# Fitting a nanobody to YbeY

A phenylalanine on a strand of the endoribonuclease YbeY, from Actinomycetota, lies at the heart of this site, with a helix to one side and a loop to the other. The binder is a nanobody, numbered sequentially along its chain rather than by an antibody scheme.

Target sequence: MTVQIIDEQGSPVDHGLLGRLAGGVLAGEGYGRNCLVDVTLVPEGQMAEMNFRHRGYRGPTDVLAFPLQVMEPGDGVAGGGESGPPLHLGDIVIAPDYVTRQAARVGTRLSEEMGLMVVHGVLHLLGYRHDSDSEAEVMEQRERRHLAREGLKRR

Starting nanobody: QVQLVESGGGLVQAGGSLRLSCAASGYTLDLFSMGWYRQAPGKERELVAGINLLLGRTYYADSVKGRFTISRDNAKNTVYLQMNSLKPEDTAVYYCAAVVNDPGARRYWGQGTQVTVSS

Computed backbone of the complex, before any changes:
């Protein structure tokens, strides 16, 4: 049902925007009110340590996703999470100071880069991948739609 | 392959306690989370408690909050479920589960351990 933002770092971040984006992805992908996602904001050094310990390629190092459930694309539409205890999908970890530098390097707004990290992370928890070109195109298309609901562009 | 070995189940009187353990082996560094599910006769398997192995963050079903505690051994991929104030309604087969980073997320299950709470 809810998105919880857990801020463990010092850079200013618009928690309301991130919460709305994460919740919007859940709703837009067919997940009902009874799903939970935690978004944890950490310092870049802690992110680097986490990324090293978990090896494996994770696209940009600005976001990591840690599923508690195993989901496939379309699971929200097919069944919906309407009964029983809340379905906790997992965790997303973001390093806002790293994302800030990346936004500056590519000339994008911090809100757009942070928004993309949240949307990207939630879609991963929902089973979307970008290992193939066709998978990547589907995921990017959904990222654009979800960002657009908050007036944000995908770079 | 990932293997999960549960232990600690058994018969206990209502109000009593049990501690379950689950050790994961045969996996890489890409272990995302571990958790405990239970399945009572005639019911669906449900998540009881989960833990994010990197963040240490824990999650509980409402029916067990305040009574059950999931924890981990920081040096091992072993998790524990401390079950206090047990009720007959907690009677079930308890399954350990782990989610690993495969191409995507993949879940592995243990064999299950019976917990029976008599009144």
């Amino acid at each position: 049902m809810t998105v919880q933002i857990i801020d463990e770092q010092g850079s200013p971040v618009d928690h309301g925007l991130l919460g709305r984006l994460a919740g919007g992805v859940l709703a837009g992908e067919g997940y009902g009110r009874n799903c939970l996602v935690d978004v944890t904001l950490v310092p870049e050094g802690q992110m680097a340590e986490m990324n090293f310990r978990h090896r494996g390629y994770r696209g940009p190092t600005d976001v990591l996703a840690f599923p508690l459930q195993v989901m496939e694309p379309g699971d929200g539409v097919a069944g919906g999470g309407e009964s029983g205890p809340p379905l906790h999908l997992g965790d997303i970890v973001i390093a806002p100071d790293y994302v800030t530098r990346q936004a500056a390097r590519v000339g994008t707004r911090l809100s757009e880069e942070m928004g993309l990290m949240v949307v990207h992370g939630v879609l991963h928890l929902l089973g979307y991948r970008h290992d193939s070109d066709s998978e990547a195109e589907v995921m990017e298309q959904r990222e654009r739609r979800h960002l657009a609901r908050e007036g944000l562009k995908r770079r | 392959q990932v293997q999960l070995v549960e232990s600690g189940g058994g018969l206990v009187q209502a109000g009593g306690s049990l501690r379950l353990s689950c050790a994961a082996s045969g996996y890489t560094l890409d272990l995302f989370s571990m958790g405990w599910y239970r399945q009572a006769p005639g019911k669906e398997r449900e998540l009881v408690a989960g833990i994010n192995l990197l963040l240490g963050r824990t999650y509980y079903a409402d029916s067990v909050k305040g009574r059950f505690t999931i924890s981990r051994d920081n040096a091992k991929n072993t998790v524990y479920l401390q079950m206090n104030s047990l009720k007959p309604e907690d009677t079930a087969v308890y399954y350990c589960a782990a989610v690993v980073n495969d191409p995507g997320a993949r879940r592995y299950w243990g064999q299950g351990t019976q917990v029976t709470v008599s009144s």

All structures and outcomes here are predictions, and real binding may differ. Each variant is made from the baseline, the best design so far, and compared with it.

## Variant 1

Binder S33, in CDR1, hydrogen-bonds to the backbone of target P67 and rests against target L68. What does S33L do?

Result: The variant scores above the starting design and becomes the baseline. Leucine gives up the hydrogen bond but still touches L68, and the pose shifts. A larger nonpolar side chain probably suits that leucine neighbour better.

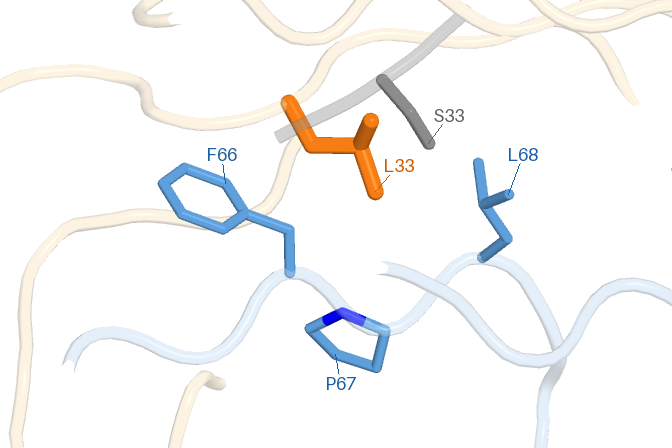
S33L beside target F66, P67 and L68, with the old side chain gray, the new one orange and target residues blue. The close-ups each come from a single predicted structure, whose polar contacts are dashed; the text follows the consensus of the predictions, so the two can differ.

## Variant 2

In CDR2, binder L54 lies against target M50 and F66. How does its isomer fare in L54I?

Result: Predicted binding is reduced, so leucine stays. Isoleucine touches the same residues, but nearby contacts rearrange, and binder R57 loses a salt bridge to target E8. Branching closer to the backbone may fit poorly in this pose.

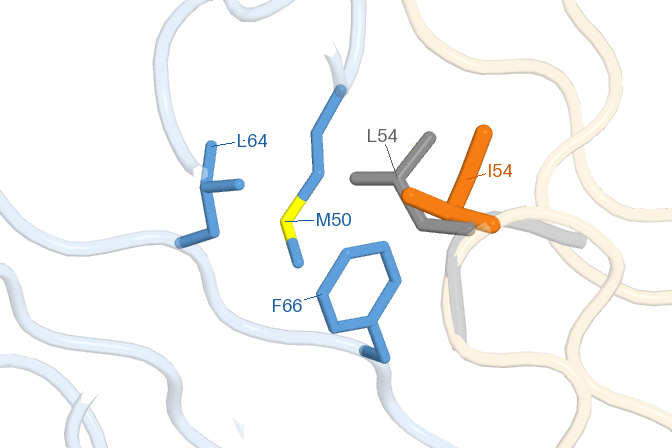
L54I with target M50, L64 and F66.

## Variant 3

Binder R107, in CDR3, hydrogen-bonds to target P67 and Q69 and leans on V70. What follows from R107Q?

Result: This scores below the baseline and is dropped. Glutamine keeps the hydrogen bonds but misses V70, which suggests that arginine's long stem is useful for packing.

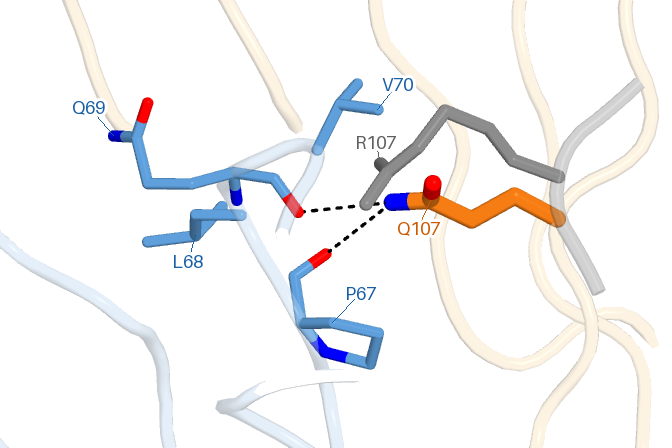
R107Q along target P67, L68, Q69 and V70.

## Variant 4

Binder L54 meets target M50 and F66, while N101 in CDR3 touches target H54. What happens when L54I is paired with N101S?

Result: The pair reduces predicted binding, and neither edit is kept. In a shifted pose, isoleucine also reaches target R53 and H54, and serine hydrogen-bonds to H54. These gains may not offset losses elsewhere, which again include the salt bridge to target E8.

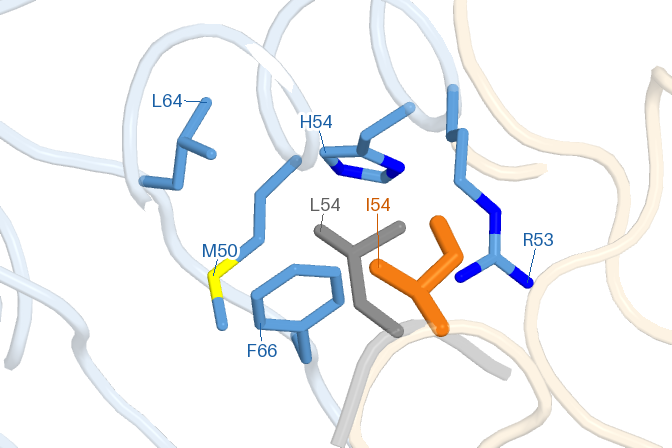
L54I near target M50, R53, H54 and F66.

## Variant 5

Binder R106, in CDR3, forms a salt bridge with target D131 but sits near the positive target R129. What is the effect of R106H?

Result: Predicted binding is essentially unchanged, and the baseline stands. Histidine hydrogen-bonds to D131. Giving up both an attraction and a repulsion may be an even trade.

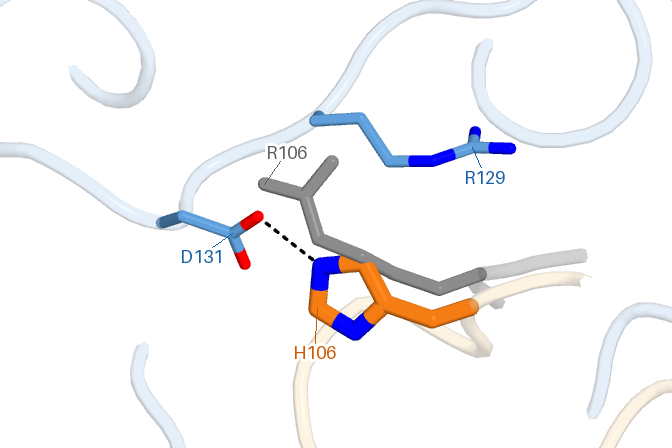
R106H with target R129 and D131.

## Variant 6

From CDR2, binder R57 makes salt bridges with target E8 and D91, and both touches and hydrogen-bonds to T40. Where does R57S lead?

Result: The variant scores far below the baseline and is discarded. The prediction no longer settles on a reliable pose, so no new contacts can be described. Short, neutral serine presumably cannot engage this acidic patch.

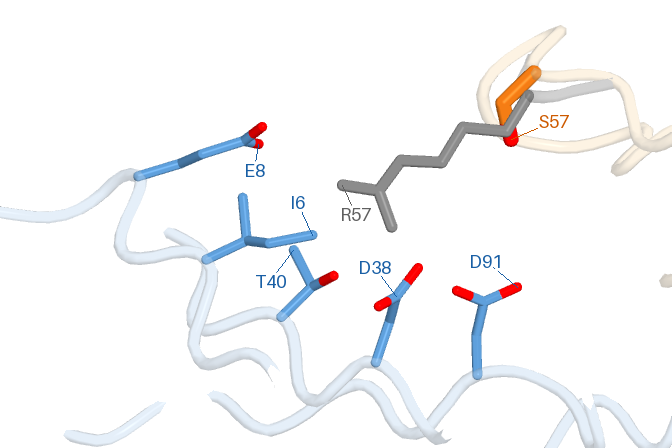
R57S, laid onto the earlier design's pose, near target E8, D38, T40 and D91.

## Variant 7

Binder D30, in CDR1, only grazes target H54, and A105, in CDR3, touches target P67. What do D30F and A105F do together?

Result: Predicted binding is improved, and both edits enter the baseline. The pose shifts, with binder F30 spreading over target R53, H54, R55 and G56, and binder F105 covering target P67 and V70. The rings probably bury surface that the smaller residues left open, though their contributions cannot be separated.

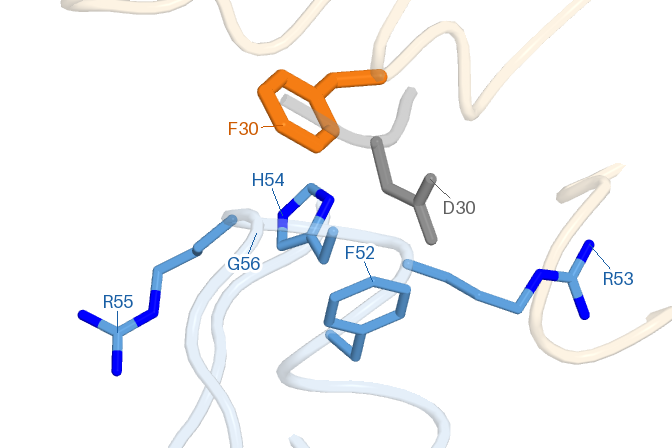
D30F beside target R53, H54, R55 and G56.

## Variant 8

In CDR1, binder F32 contacts target H54, F66 and P67, while L53 in CDR2 brushes target R53. How do F32I and L53Y compare?

Result: They score below the baseline and are set aside. The pose moves, isoleucine meets target M50 and F66 but loses H54 and P67, and tyrosine finds no lasting partner. Losing the ring's span is a plausible cause, although either edit could be responsible.

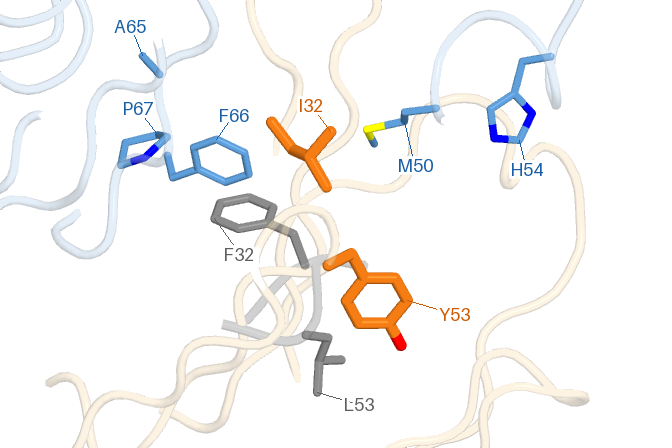
F32I and L53Y, with target M50, H54, F66 and P67.

## Variant 9

Binder Y59, in CDR2, lies against target L68 and D91 and hydrogen-bonds to the latter. Binder F105 covers target P67 and V70. What comes of Y59T with F105I?

Result: Predicted binding is greatly reduced, so both aromatics remain. Threonine touches target L68 and H88 but not D91, and isoleucine holds only P67. Lost reach, perhaps especially toward D91, may explain the drop.

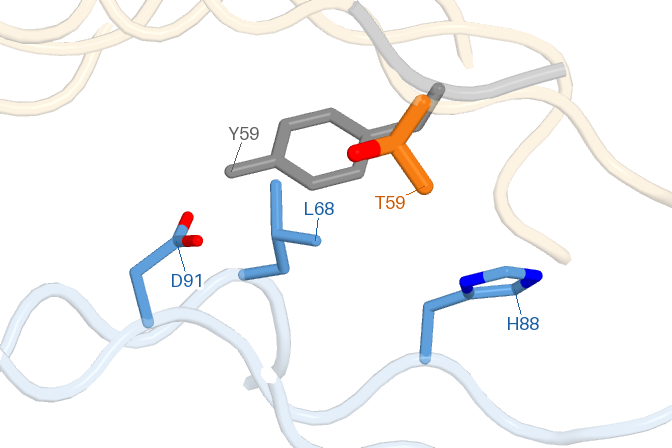
Y59T with target L68, H88 and D91.

## Variant 10

Binder R57 now hydrogen-bonds to target T40 and pairs with D91. Binder P103, in CDR3, has marginal contact with target R129. What about R57K plus P103G?

Result: The variant scores level with the baseline, which is retained. Lysine makes salt bridges with target D38 and D91, and the glycine backbone hydrogen-bonds to R129. Set beside R57S, this suggests that a long, positive side chain matters more than arginine in particular.

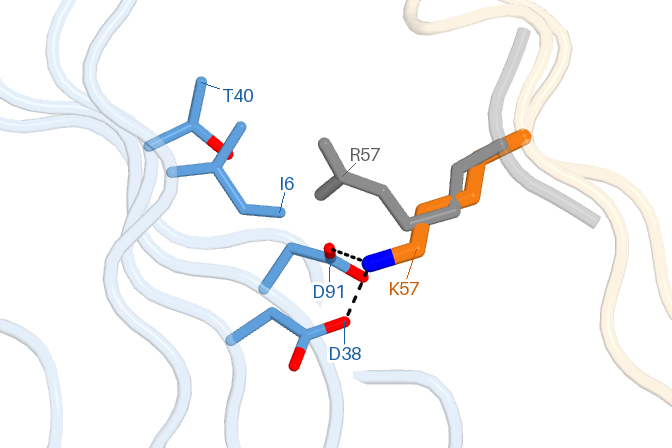
R57K near target D38, T40 and D91.

## Variant 11

Binder F32 spans target H54, F66 and P67, and binder P103 skims target R129. How does the design respond to F32R and P103A?

Result: With predicted binding reduced, the baseline holds. Arginine keeps only F66, alanine hardly reaches target D131, and the shifted pose draws binder F30 away from target R53 and R55. A flexible, charged chain is probably a poor substitute for the ring, though it is not tested alone.

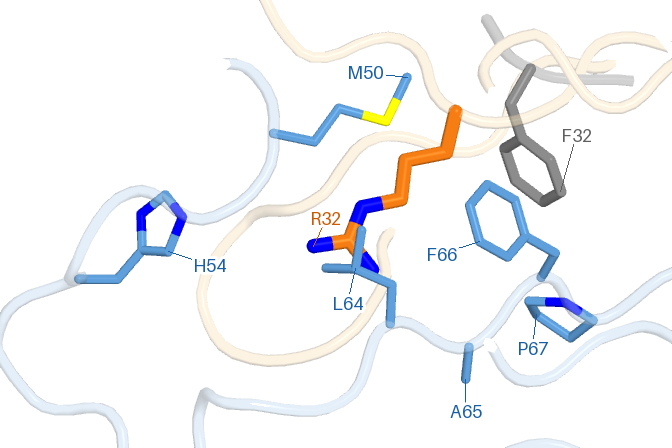
F32R with target H54, F66 and P67.

## Variant 12

Binder F32 and L54 share target H54 and F66, with F32 also touching target P67 and L54 touching target R53. What do F32W and L54Y bring?

Result: This combination scores far below the baseline and goes no further. Tryptophan lies on target A65 and F66, tyrosine on target M50 and F66, and neither holds H54. Enlarging both neighbours may crowd the space they share.

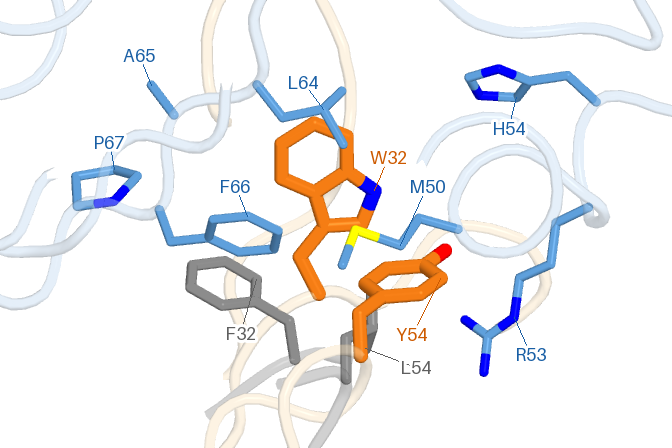
F32W and L54Y around target M50, H54, A65 and F66.

## Variant 13

Binder F32 rests on target H54, F66 and P67, while binder G56, in CDR2, has no stable target contact. What is the outcome of F32Y with G56D?

Result: The variant scores above the baseline, and both edits carry forward. Tyrosine preserves the ring's contacts and adds a hydrogen bond to the backbone of P67. The backbone of binder L53 also gains one to target R53. Aspartate stays clear of the target, making tyrosine the likelier contributor, though an indirect effect remains possible.

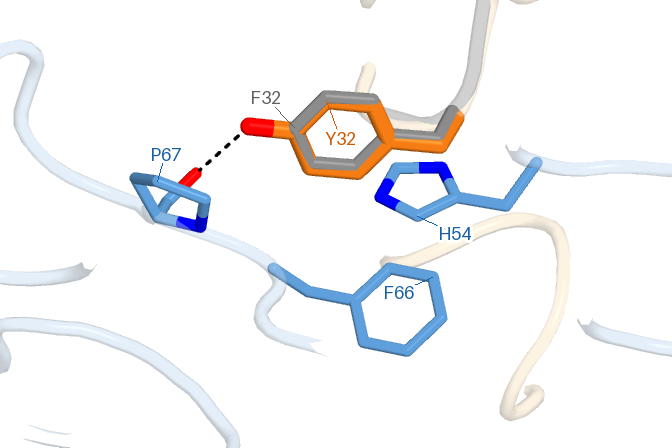
F32Y against target H54, F66 and P67.

## Variant 14

Binder N101 touches target H54 and hydrogen-bonds to its backbone, and binder F105 sits on target P67. How do N101I and F105L fare?

Result: Predicted binding is sharply reduced, and both edits are rejected. Isoleucine still touches H54 but has no side-chain group for hydrogen bonding, while leucine stays on P67. Binder Y32 also loses its packing against P67. The missing bond, the missing ring or both may be responsible.

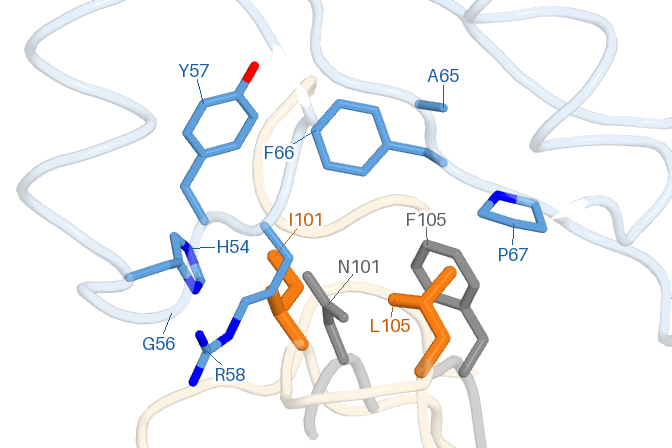
N101I and F105L near target H54, F66 and P67.

## Variant 15

Binder Y32 packs against target H54, F66 and P67 and hydrogen-bonds to the P67 backbone, as binder N101 does to the H54 backbone. What happens with Y32F and N101S?

Result: The pair scores far below the baseline and is not adopted. Phenylalanine loses P67 altogether, whereas serine keeps the backbone bond to H54 and adds another to that residue. This points toward the tyrosine hydroxyl, but N101S also appears in variant 4, which scores below its baseline, so it may share the cost.

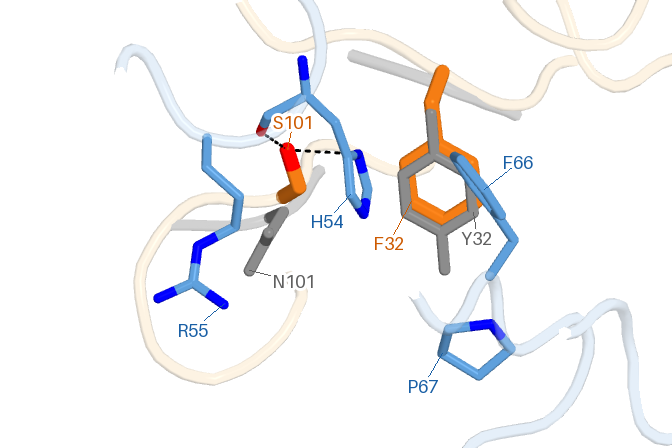
Y32F and N101S with target H54, F66 and P67.

## Variant 16

In the present baseline, binder L54 touches target R53, H54 and F66. What does L54I do here?

Result: Predicted binding is improved, and isoleucine joins the baseline. It keeps those contacts and adds target M50. The same edit scores below the baseline in variant 2, so the intervening edits and shift in pose have probably changed which shape fits.

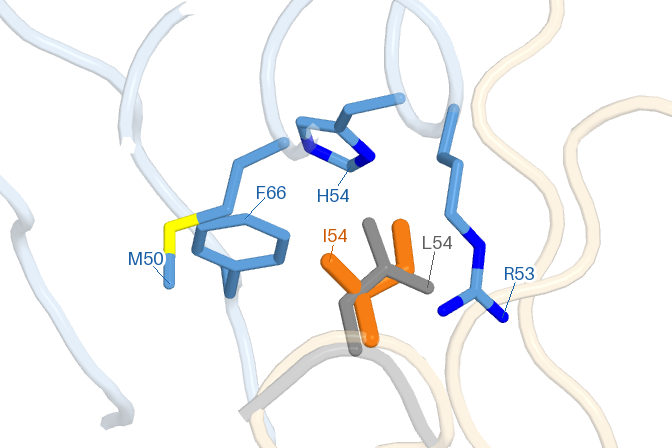
L54I among target M50, R53, H54 and F66.

## The final design

Variant 16 is the best overall. It carries D30F, F32Y, S33L, L54I, G56D and A105F, scores far above the starting nanobody, and has a confidently predicted interface.

Final sequence: QVQLVESGGGLVQAGGSLRLSCAASGYTLFLYLMGWYRQAPGKERELVAGINLILDRTYYADSVKGRFTISRDNAKNTVYLQMNSLKPEDTAVYYCAAVVNDPGFRRYWGQGTQVTVSS

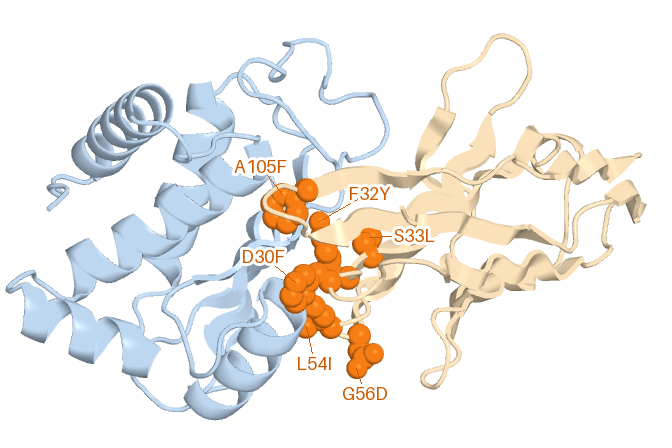
The final complex, with the target pale blue, the binder pale orange and side chains that differ from the start shown as orange spheres.

## What this target wants

The predictions favor close packing around target H54, F66 and P67. Tyrosine at binder position 32 spans this patch and bonds to its backbone, with asparagine at 101 holding H54. Phenylalanines at binder positions 30 and 105, introduced together, cover the helix end and P67. Binder position 54 suits an aliphatic residue, with the choice of leucine or isoleucine depending on its surroundings.

Along the target's loop, the predictions favor leucine at binder position 33 against L68 and arginine at 107 against V70. At target D91, they favor a long, positive side chain at binder position 57, with tyrosine at 59 alongside. Binder positions 103 and 106 appear more tolerant.

The predictions argue against a short, neutral residue at binder position 57. On the less certain evidence of paired edits, they also discourage removing the rings at 32, 59 and 105, replacing the asparagine at 101, or enlarging 32 and 54 together.